Point mutations in a minibinder against Clostridium XkdN

The target was the XkdN protein from Clostridium, or possibly one domain of it, with the sequence: MNIVDELLKIDEGKIEKVEKEYKIKLKKLGNKEFTFVVKEVDPELISEYQEGLIDMEGKSVEISGTFNMKANLIAESCADVFRNQELLKKFKCPTPIELMKKIMTGGEIEKLYDFVQDINGFTEEKKKDKKKKLKN

The starting minibinder had the sequence: SDLTADEQMAVIIAQFDSGKLSPKQAVAQAMAVEAKLNRKEAIRFKENFFWWYLQARRRIRHRARLRESARTGVPPRPQ

Co-folded model of the target and the binder:
């Protein structure tokens, strides 16, 4: 399949951002199932959050620690929840991260992050295919 | 100061956003506030500061792109 030939055929208006629903039980909310609409995040914004280190004269300040970066990416991917000002006000949370920690356990946050990564194409499904090729 | 940690954070972020503080100065001032907090409060403060720091940095970078666009005539990228 030639990508140039196929792109020349595509109606530009049919290029859509990826979004998918993710269902998860939230232990802190009665172990009921909730649905997150997880949206693709612009690549430039992902890179901006991954720049999380702040250089302070040879000492890396862990302000941007791994958890913060994950939580910030989730907040952008699920902005209808975590950037929702009405929800932040109701739960008295100054930031998306506080809301996230209030309604989710650490393990649930990690599961949601894994799905966010998958939506944005960071999960390598081809590792199993590489193993099959080597056998053949 | 009689300001809460959250109020001090807001002042630091406003000064950073306006260009009165460099990134290093903003972080150093935030670390000084953090140092006075117990562990739980320090973790919360650091997480919240980082969120607001990144939001301010996005605004600063966007304003820089608008200034470059005005100088060159090239349309700016979206925020």
């Amino acid at each position: 399949m030639n990508i140039v030939d196929e792109l020349l055929k595509i109606d530009e208006g049919k290029i859509e951002k990826v979004e998918k629903e993710y269902k998860i039980k939230l232990k802190k909310l009665g172990n009921k199932e909730f649905t997150f609409v997880v949206k693709e995040v612009d690549p430039e914004l992902i890179s901006e959050y991954q720049e999380g280190l702040i250089d302070m004269e040879g000492k890396s300040v862990e302000i941007s620690g791994t958890f913060n970066m994950k939580a910030n990416l989730i907040a952008e991917s699920c902005a209808d929840v975590f950037r929702n000002q009405e929800l932040l006000k109701k739960f008295k949370c100054p930031t998306p991260i506080e809301l996230m920690k209030k309604i989710m356990t650490g393990g649930e946050i990690e599961k949601l992050y894994d799905f966010v990564q998958d939506i944005n194409g960071f999960t390598e499904e081809k590792k199993k295919d590489k193993k099959k090729k080597l056998k053949n | 100061s009689d300001l809460t940690a959250d109020e001090q954070m807001a002042v630091i972020i406003a000064q950073f956003d306006s260009g009165k503080l460099s990134p290093k100065q903003a972080v150093a001032q935030a670390m000084a506030v953090e140092a006075k907090l117990n562990r739980k409060e320090a973790i919360r403060f650091k997480e919240n500061f980082f969120w607001w720091y990144l939001q301010a940095r996005r605004r600063i970078r966007h304003r820089a792109r608008l200034r470059e666009s005005a100088r060159t005539g090239v349309p700016p990228r979206p925020q």

All structures and outcomes described here were predicted computationally, and none was verified by experiment.

The first design carried R44I, in the third helix of the binder, and its predicted effect was strongly negative. R44 had rested against E98 of the target and formed a salt bridge with it. Isoleucine cannot pair with a carboxylate, which may explain the result, but the variant could not be placed reliably on the target, so its contacts remained unknown.

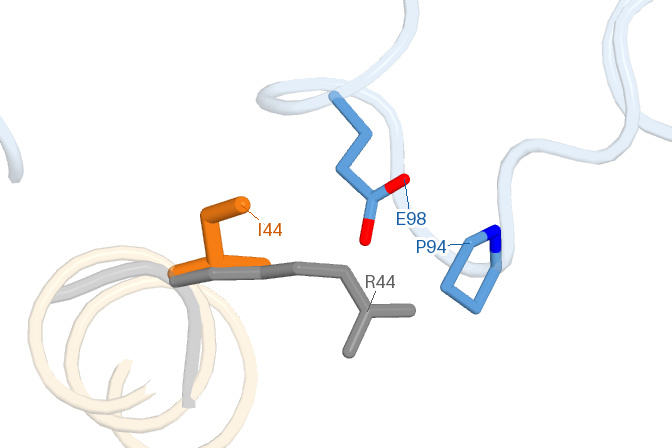
R44I beside target P94 and E98, with the variant laid onto the earlier design's pose, the old side chain in gray, the new one in orange and target residues in blue. In every panel, a dashed line is a polar contact in that particular model; the discussion ignores those that don't recur across predictions.

R44G, also made from the starting design, greatly reduced predicted binding and left the binding mode uncertain. Glycine removed the side chain that had reached target E98, and it also tends to destabilize helices. The simplest inference from both substitutions was that this site needed the reach and positive charge of arginine.

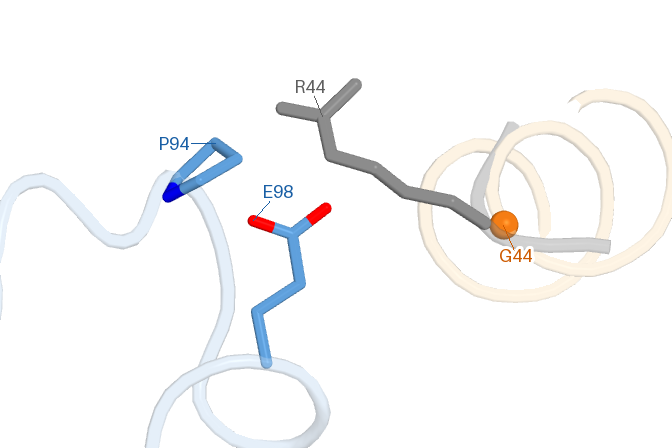
R44G, shown with target P94 and E98.

One turn along the helix, N48Y gave a poorer predicted binder. N48 had hydrogen bonded to target T95 and E98. The tyrosine lay against P94, T95 and E98 without those bonds, while binder R44 lost its salt bridge and binder E47 came close to the like-charged E98. The ring seemed to disrupt a polar network that the small amide had supported.

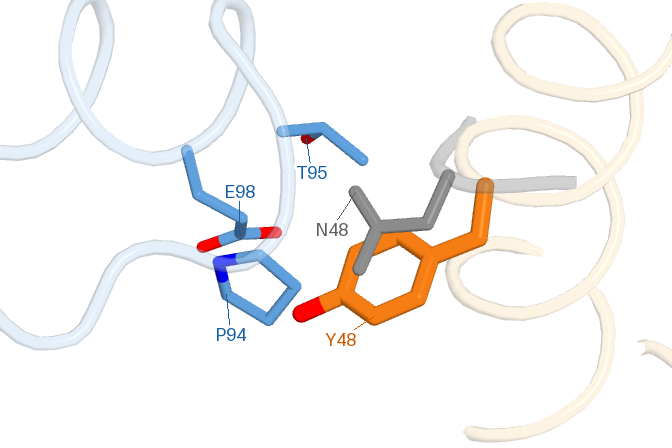
N48Y among target P94, T95 and E98.

Further along the third helix, R57K was predicted to be beneficial, and this design became the running best. R57 had formed a salt bridge with target E51 and a hydrogen bond to the backbone of E48. Lysine gave up that bond but paired with both E51 and D55, suggesting that its charge was better placed on this acidic surface. Binder K46 and F49 also gained contact with target M56, and K46 paired with target E57.

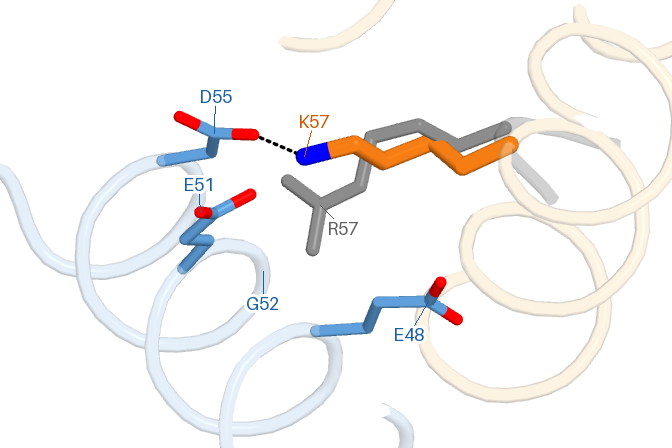
R57K, shown with target E48, E51, G52 and D55.

With K57 carried forward, the Y53K design was expected to be a much weaker binder. Y53 had leaned on target D55 and hydrogen bonded to it. Although lysine could in principle pair with that aspartate, no dependable arrangement of the complex emerged. The aromatic ring may have supplied packing that a flexible, charged chain could not.

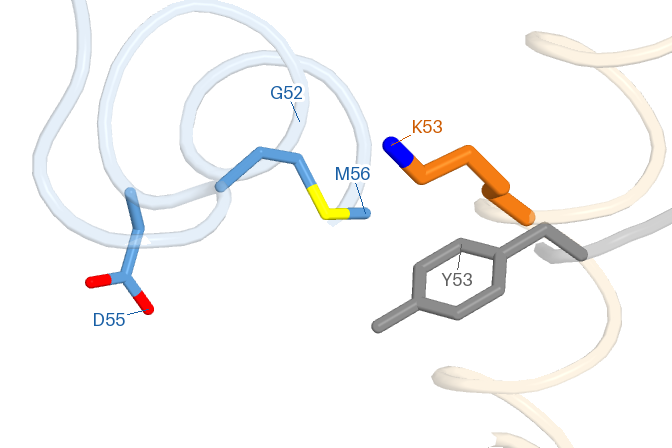
Y53K near target G52, D55 and M56.

Predicted binding was reduced by R58N, in the same helix. R58 had packed against target L45 and formed a salt bridge with E76, despite lying near the target's positively charged R83. The shorter asparagine only grazed L45, and binder Y53 lost its hold on target D55. Any relief of repulsion from R83 was apparently outweighed by these losses.

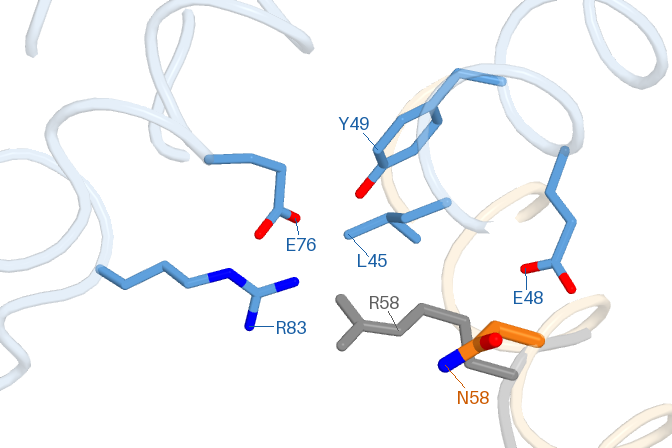
R58N, shown with target L45, E48, Y49, E76 and R83.

The next design introduced L54W, with a negative predicted effect. L54 had sat against target Y49, and tryptophan extended this contact to E48 and G52. Earlier in the helix, however, binder K46 and F49 came away from target M56, and the salt bridge to target E57 disappeared. The bulky indole may have changed how the helix was seated, gaining local contact at a cost elsewhere.

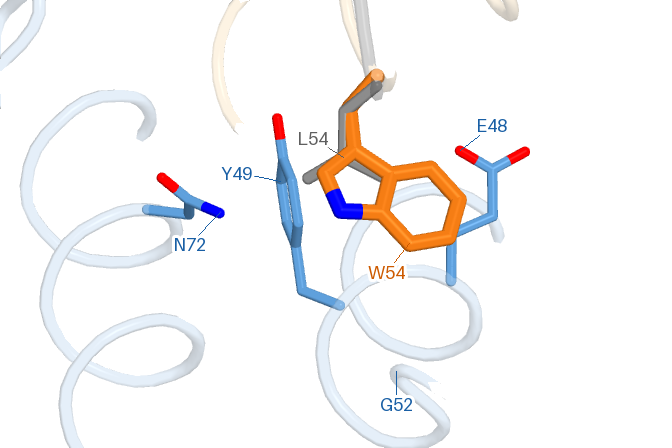
L54W beside target E48, Y49, G52 and N72.

R44Y was predicted to be strongly deleterious. In place of the arginine's salt bridge with target E98, the tyrosine made only glancing contact with P94 and E98. Binder N48 no longer packed against E98, and the acidic binder E47 lay close to it. A large polar side chain was thus insufficient, which supported the inference that charge mattered at position 44.

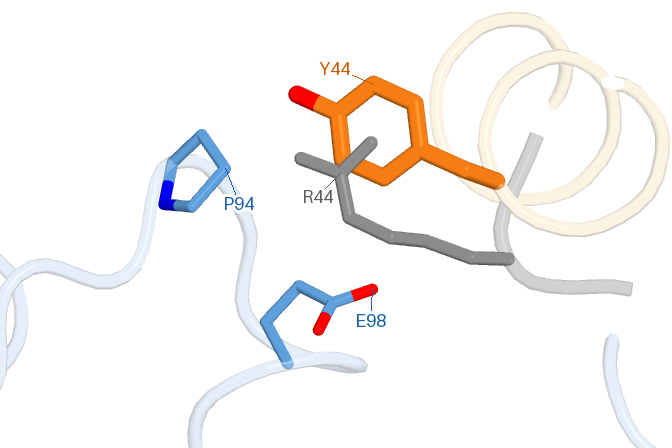
R44Y, shown with target P94 and E98.

At the neighbouring position, I43W produced a poorer predicted binder. Both isoleucine and tryptophan only brushed target K101, so the local contacts did not explain the difference. Elsewhere, binder K46 lost target M56 and E57, and binder E47 lost target F67, possibly as an indirect response to the added bulk.

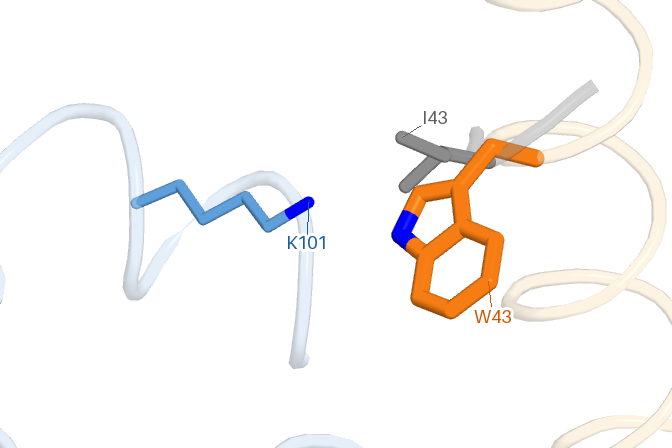
I43W next to target K101.

W51Y, in the middle of the third helix, sharply reduced predicted binding. W51 had spread across target E76, R83, T95 and P96. Tyrosine retained T95 and P96 and reached I97, but no longer met E76 or R83. Aromatic character alone therefore seemed inadequate, and the broader indole was probably needed to span both sides of this site.

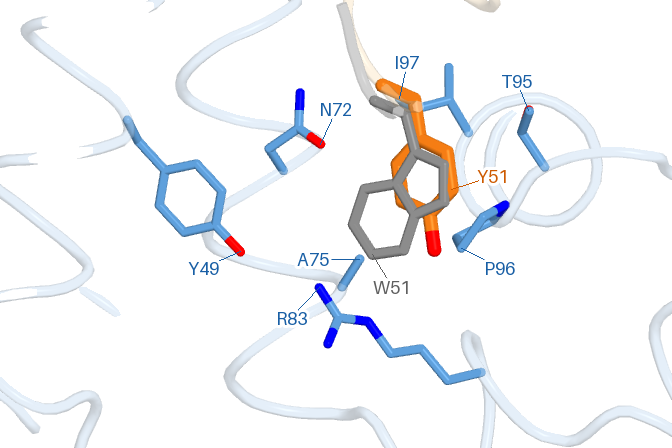
W51Y among target residues including R83, T95, P96 and I97.

The predicted effect of E47Q, a turn earlier in the helix, was negative. E47 had formed a salt bridge with target K101 while lying against F67 and I97. Glutamine kept I97, exchanged F67 for N68 and met K101 through a hydrogen bond. Because the two side chains are similar in size, the missing charge was the likeliest cause, although binder K46 and Y53 also lost interactions.

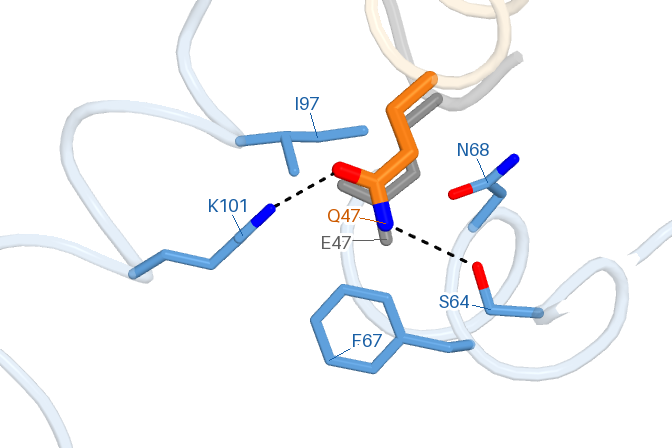
E47Q, shown with target S64, F67, N68, I97 and K101.

K46N improved predicted binding and joined K57 in the running best. The lysine had touched target M56 and paired with E57, whereas asparagine hydrogen bonded to target N68. Binder I43 now met target I63, and V27 and M31 of the binder's second helix reached K59 in a target loop. The compact amide may have let this region settle closer, more than repaying the lost salt bridge.

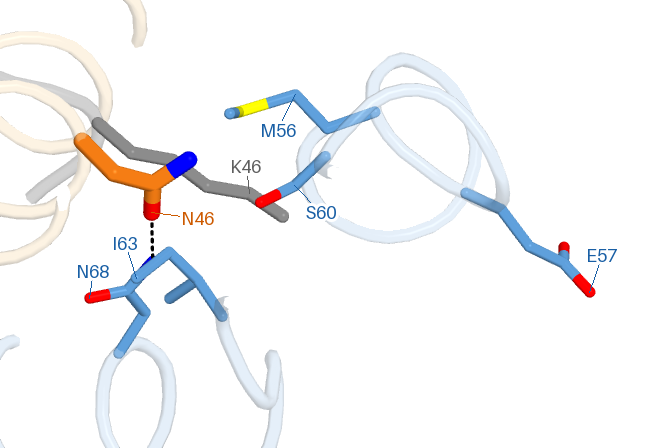
K46N near target M56, E57, S60, I63 and N68.

On this background, F50N was predicted to be deleterious. F50 had projected from the third helix into a site lined by target G52, L53, M56, N68 and N72. Asparagine hydrogen bonded to S64 and N72 and stayed against N68, but left the hydrophobic L53 and M56, and the binder's second helix lost target K59. The new polar bonds apparently could not replace burial of the ring.

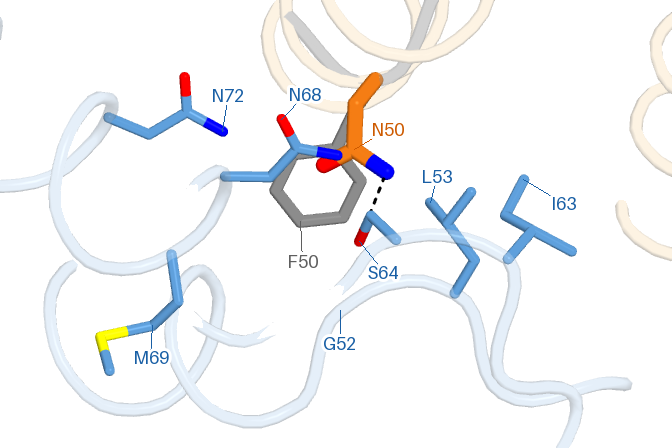
F50N among target residues including G52, L53, S64, N68 and N72.

The L54V design was expected to be a stronger binder, and it became the running best. Valine rested on target Y49 just as leucine had, but binder F50 now also packed against Y49 and binder Q55 hydrogen bonded to it, while binder E47 and W51 shed some packing. Taken with L54W, this suggested that a small hydrophobic residue here left its neighbours room to approach the target.

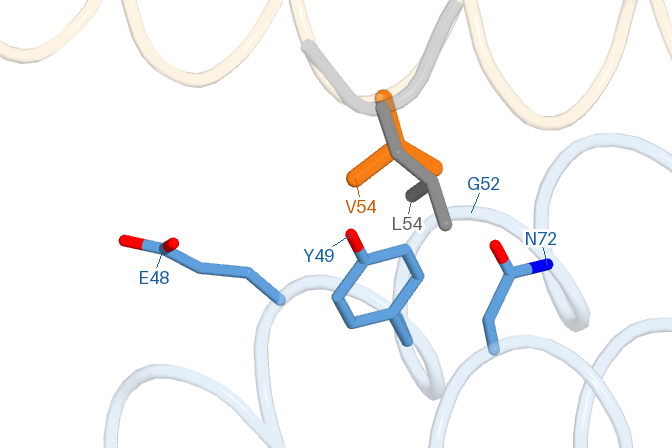
L54V beside target E48, Y49, G52 and N72.

With N46, V54 and K57 in place, W51D reduced predicted binding. The tryptophan had covered target Y49, R83, T95 and P96. Aspartate formed a salt bridge with R83 but kept its packing only with T95, and the binder's second helix lost contacts with target K59 and S60. As with W51Y, the loss of the indole's broad surface was a plausible cause.

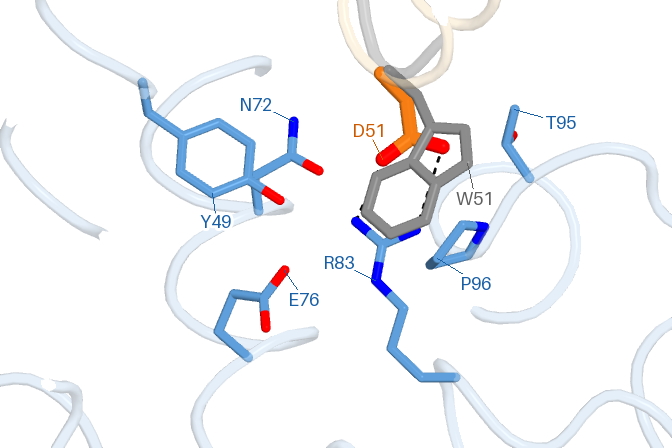
W51D, shown with target Y49, N72, E76, R83, T95 and P96.

Late in the third helix, R65K was predicted to be roughly neutral and was not carried forward. Arginine and lysine each formed a salt bridge with target E44, and no other contact changed. Either form of positive charge appeared to serve at this edge of the interface.

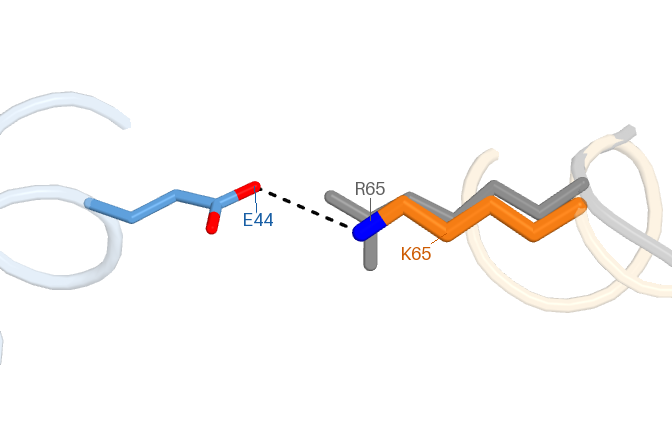
R65K next to target E44.

N46D gave a far poorer predicted binder. Aspartate remained against target I63 but lost the asparagine's hydrogen bond to target N68, perhaps because a carboxylate lacks the amide's donor group. Contacts with the target loop also shifted: binder V27 left K59, and binder M31 and E34 left S60, although E34 gained a salt bridge with K59. The site seemed to prefer a neutral amide to either charged residue examined.

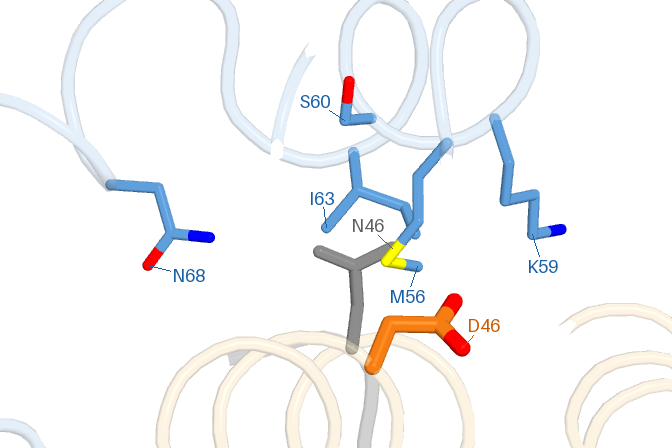
N46D near target M56, K59, S60, I63 and N68.

In the second helix, M31V left predicted binding essentially unchanged, and the running best was retained. Methionine had touched target K59 and S60, whereas valine reached only K59. Binder E34 gained contact with target V61 and binder K57 paired with target E51, while binder R39 lost target E62 and binder N46 lost target I63. These changes may have offset one another.

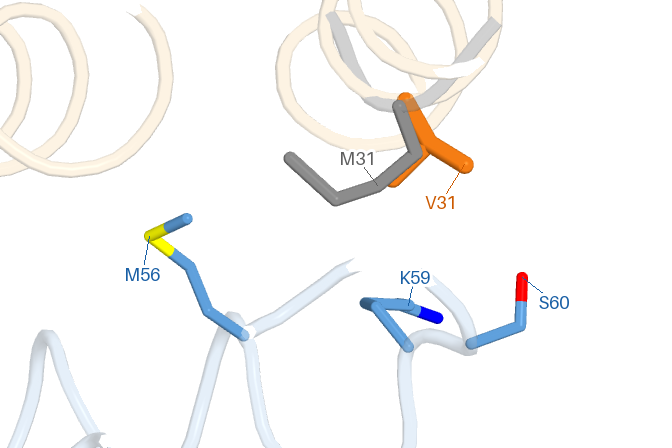
M31V, shown with target M56, K59 and S60.

The best design overall combined K46N, L54V and R57K. It was a far better predicted binder than the starting design, and its interface was modelled with confidence. Its sequence was: SDLTADEQMAVIIAQFDSGKLSPKQAVAQAMAVEAKLNRKEAIRFNENFFWWYVQAKRRIRHRARLRESARTGVPPRPQ

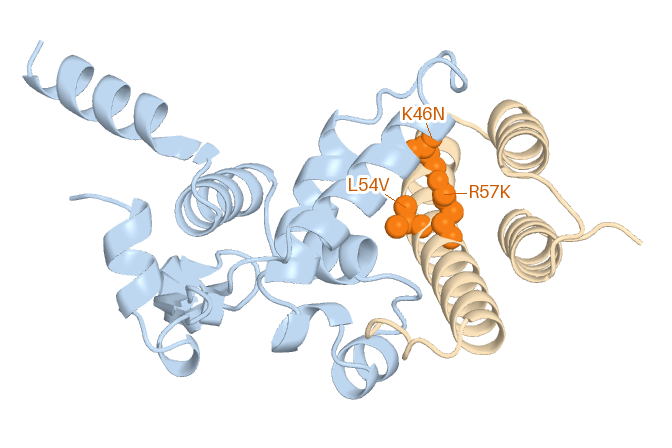
The whole final complex, with the target in pale blue, the binder in pale orange and the side chains that differ from the start as orange spheres.

Taken together, the predictions favored a binder whose third helix presented an aromatic centre flanked by complementary charges. At the centre, phenylalanine at position 50 filled the site around target L53 and M56, tryptophan at 51 spanned target R83, T95 and P96, and tyrosine at 53 met target D55. Around them, the preferred pairings were binder R44 with target E98, binder E47 with target K101, and binder K57 and R58 with the target's acidic stretch from E48 to D55. Either arginine or lysine served at 65, opposite target E44.

Between these anchors, the predictions favored compact side chains: asparagine at 46 to hydrogen bond with target N68, asparagine at 48 for target T95 and E98, and valine at 54 against target Y49. Position 31 accepted methionine or valine. They disfavored bulky aromatics at 43, 48 and 54, loss of charge at 44, 47 and 58, aspartate at 46, and smaller or more polar replacements for the central aromatics, even when these offered a new hydrogen bond or salt bridge.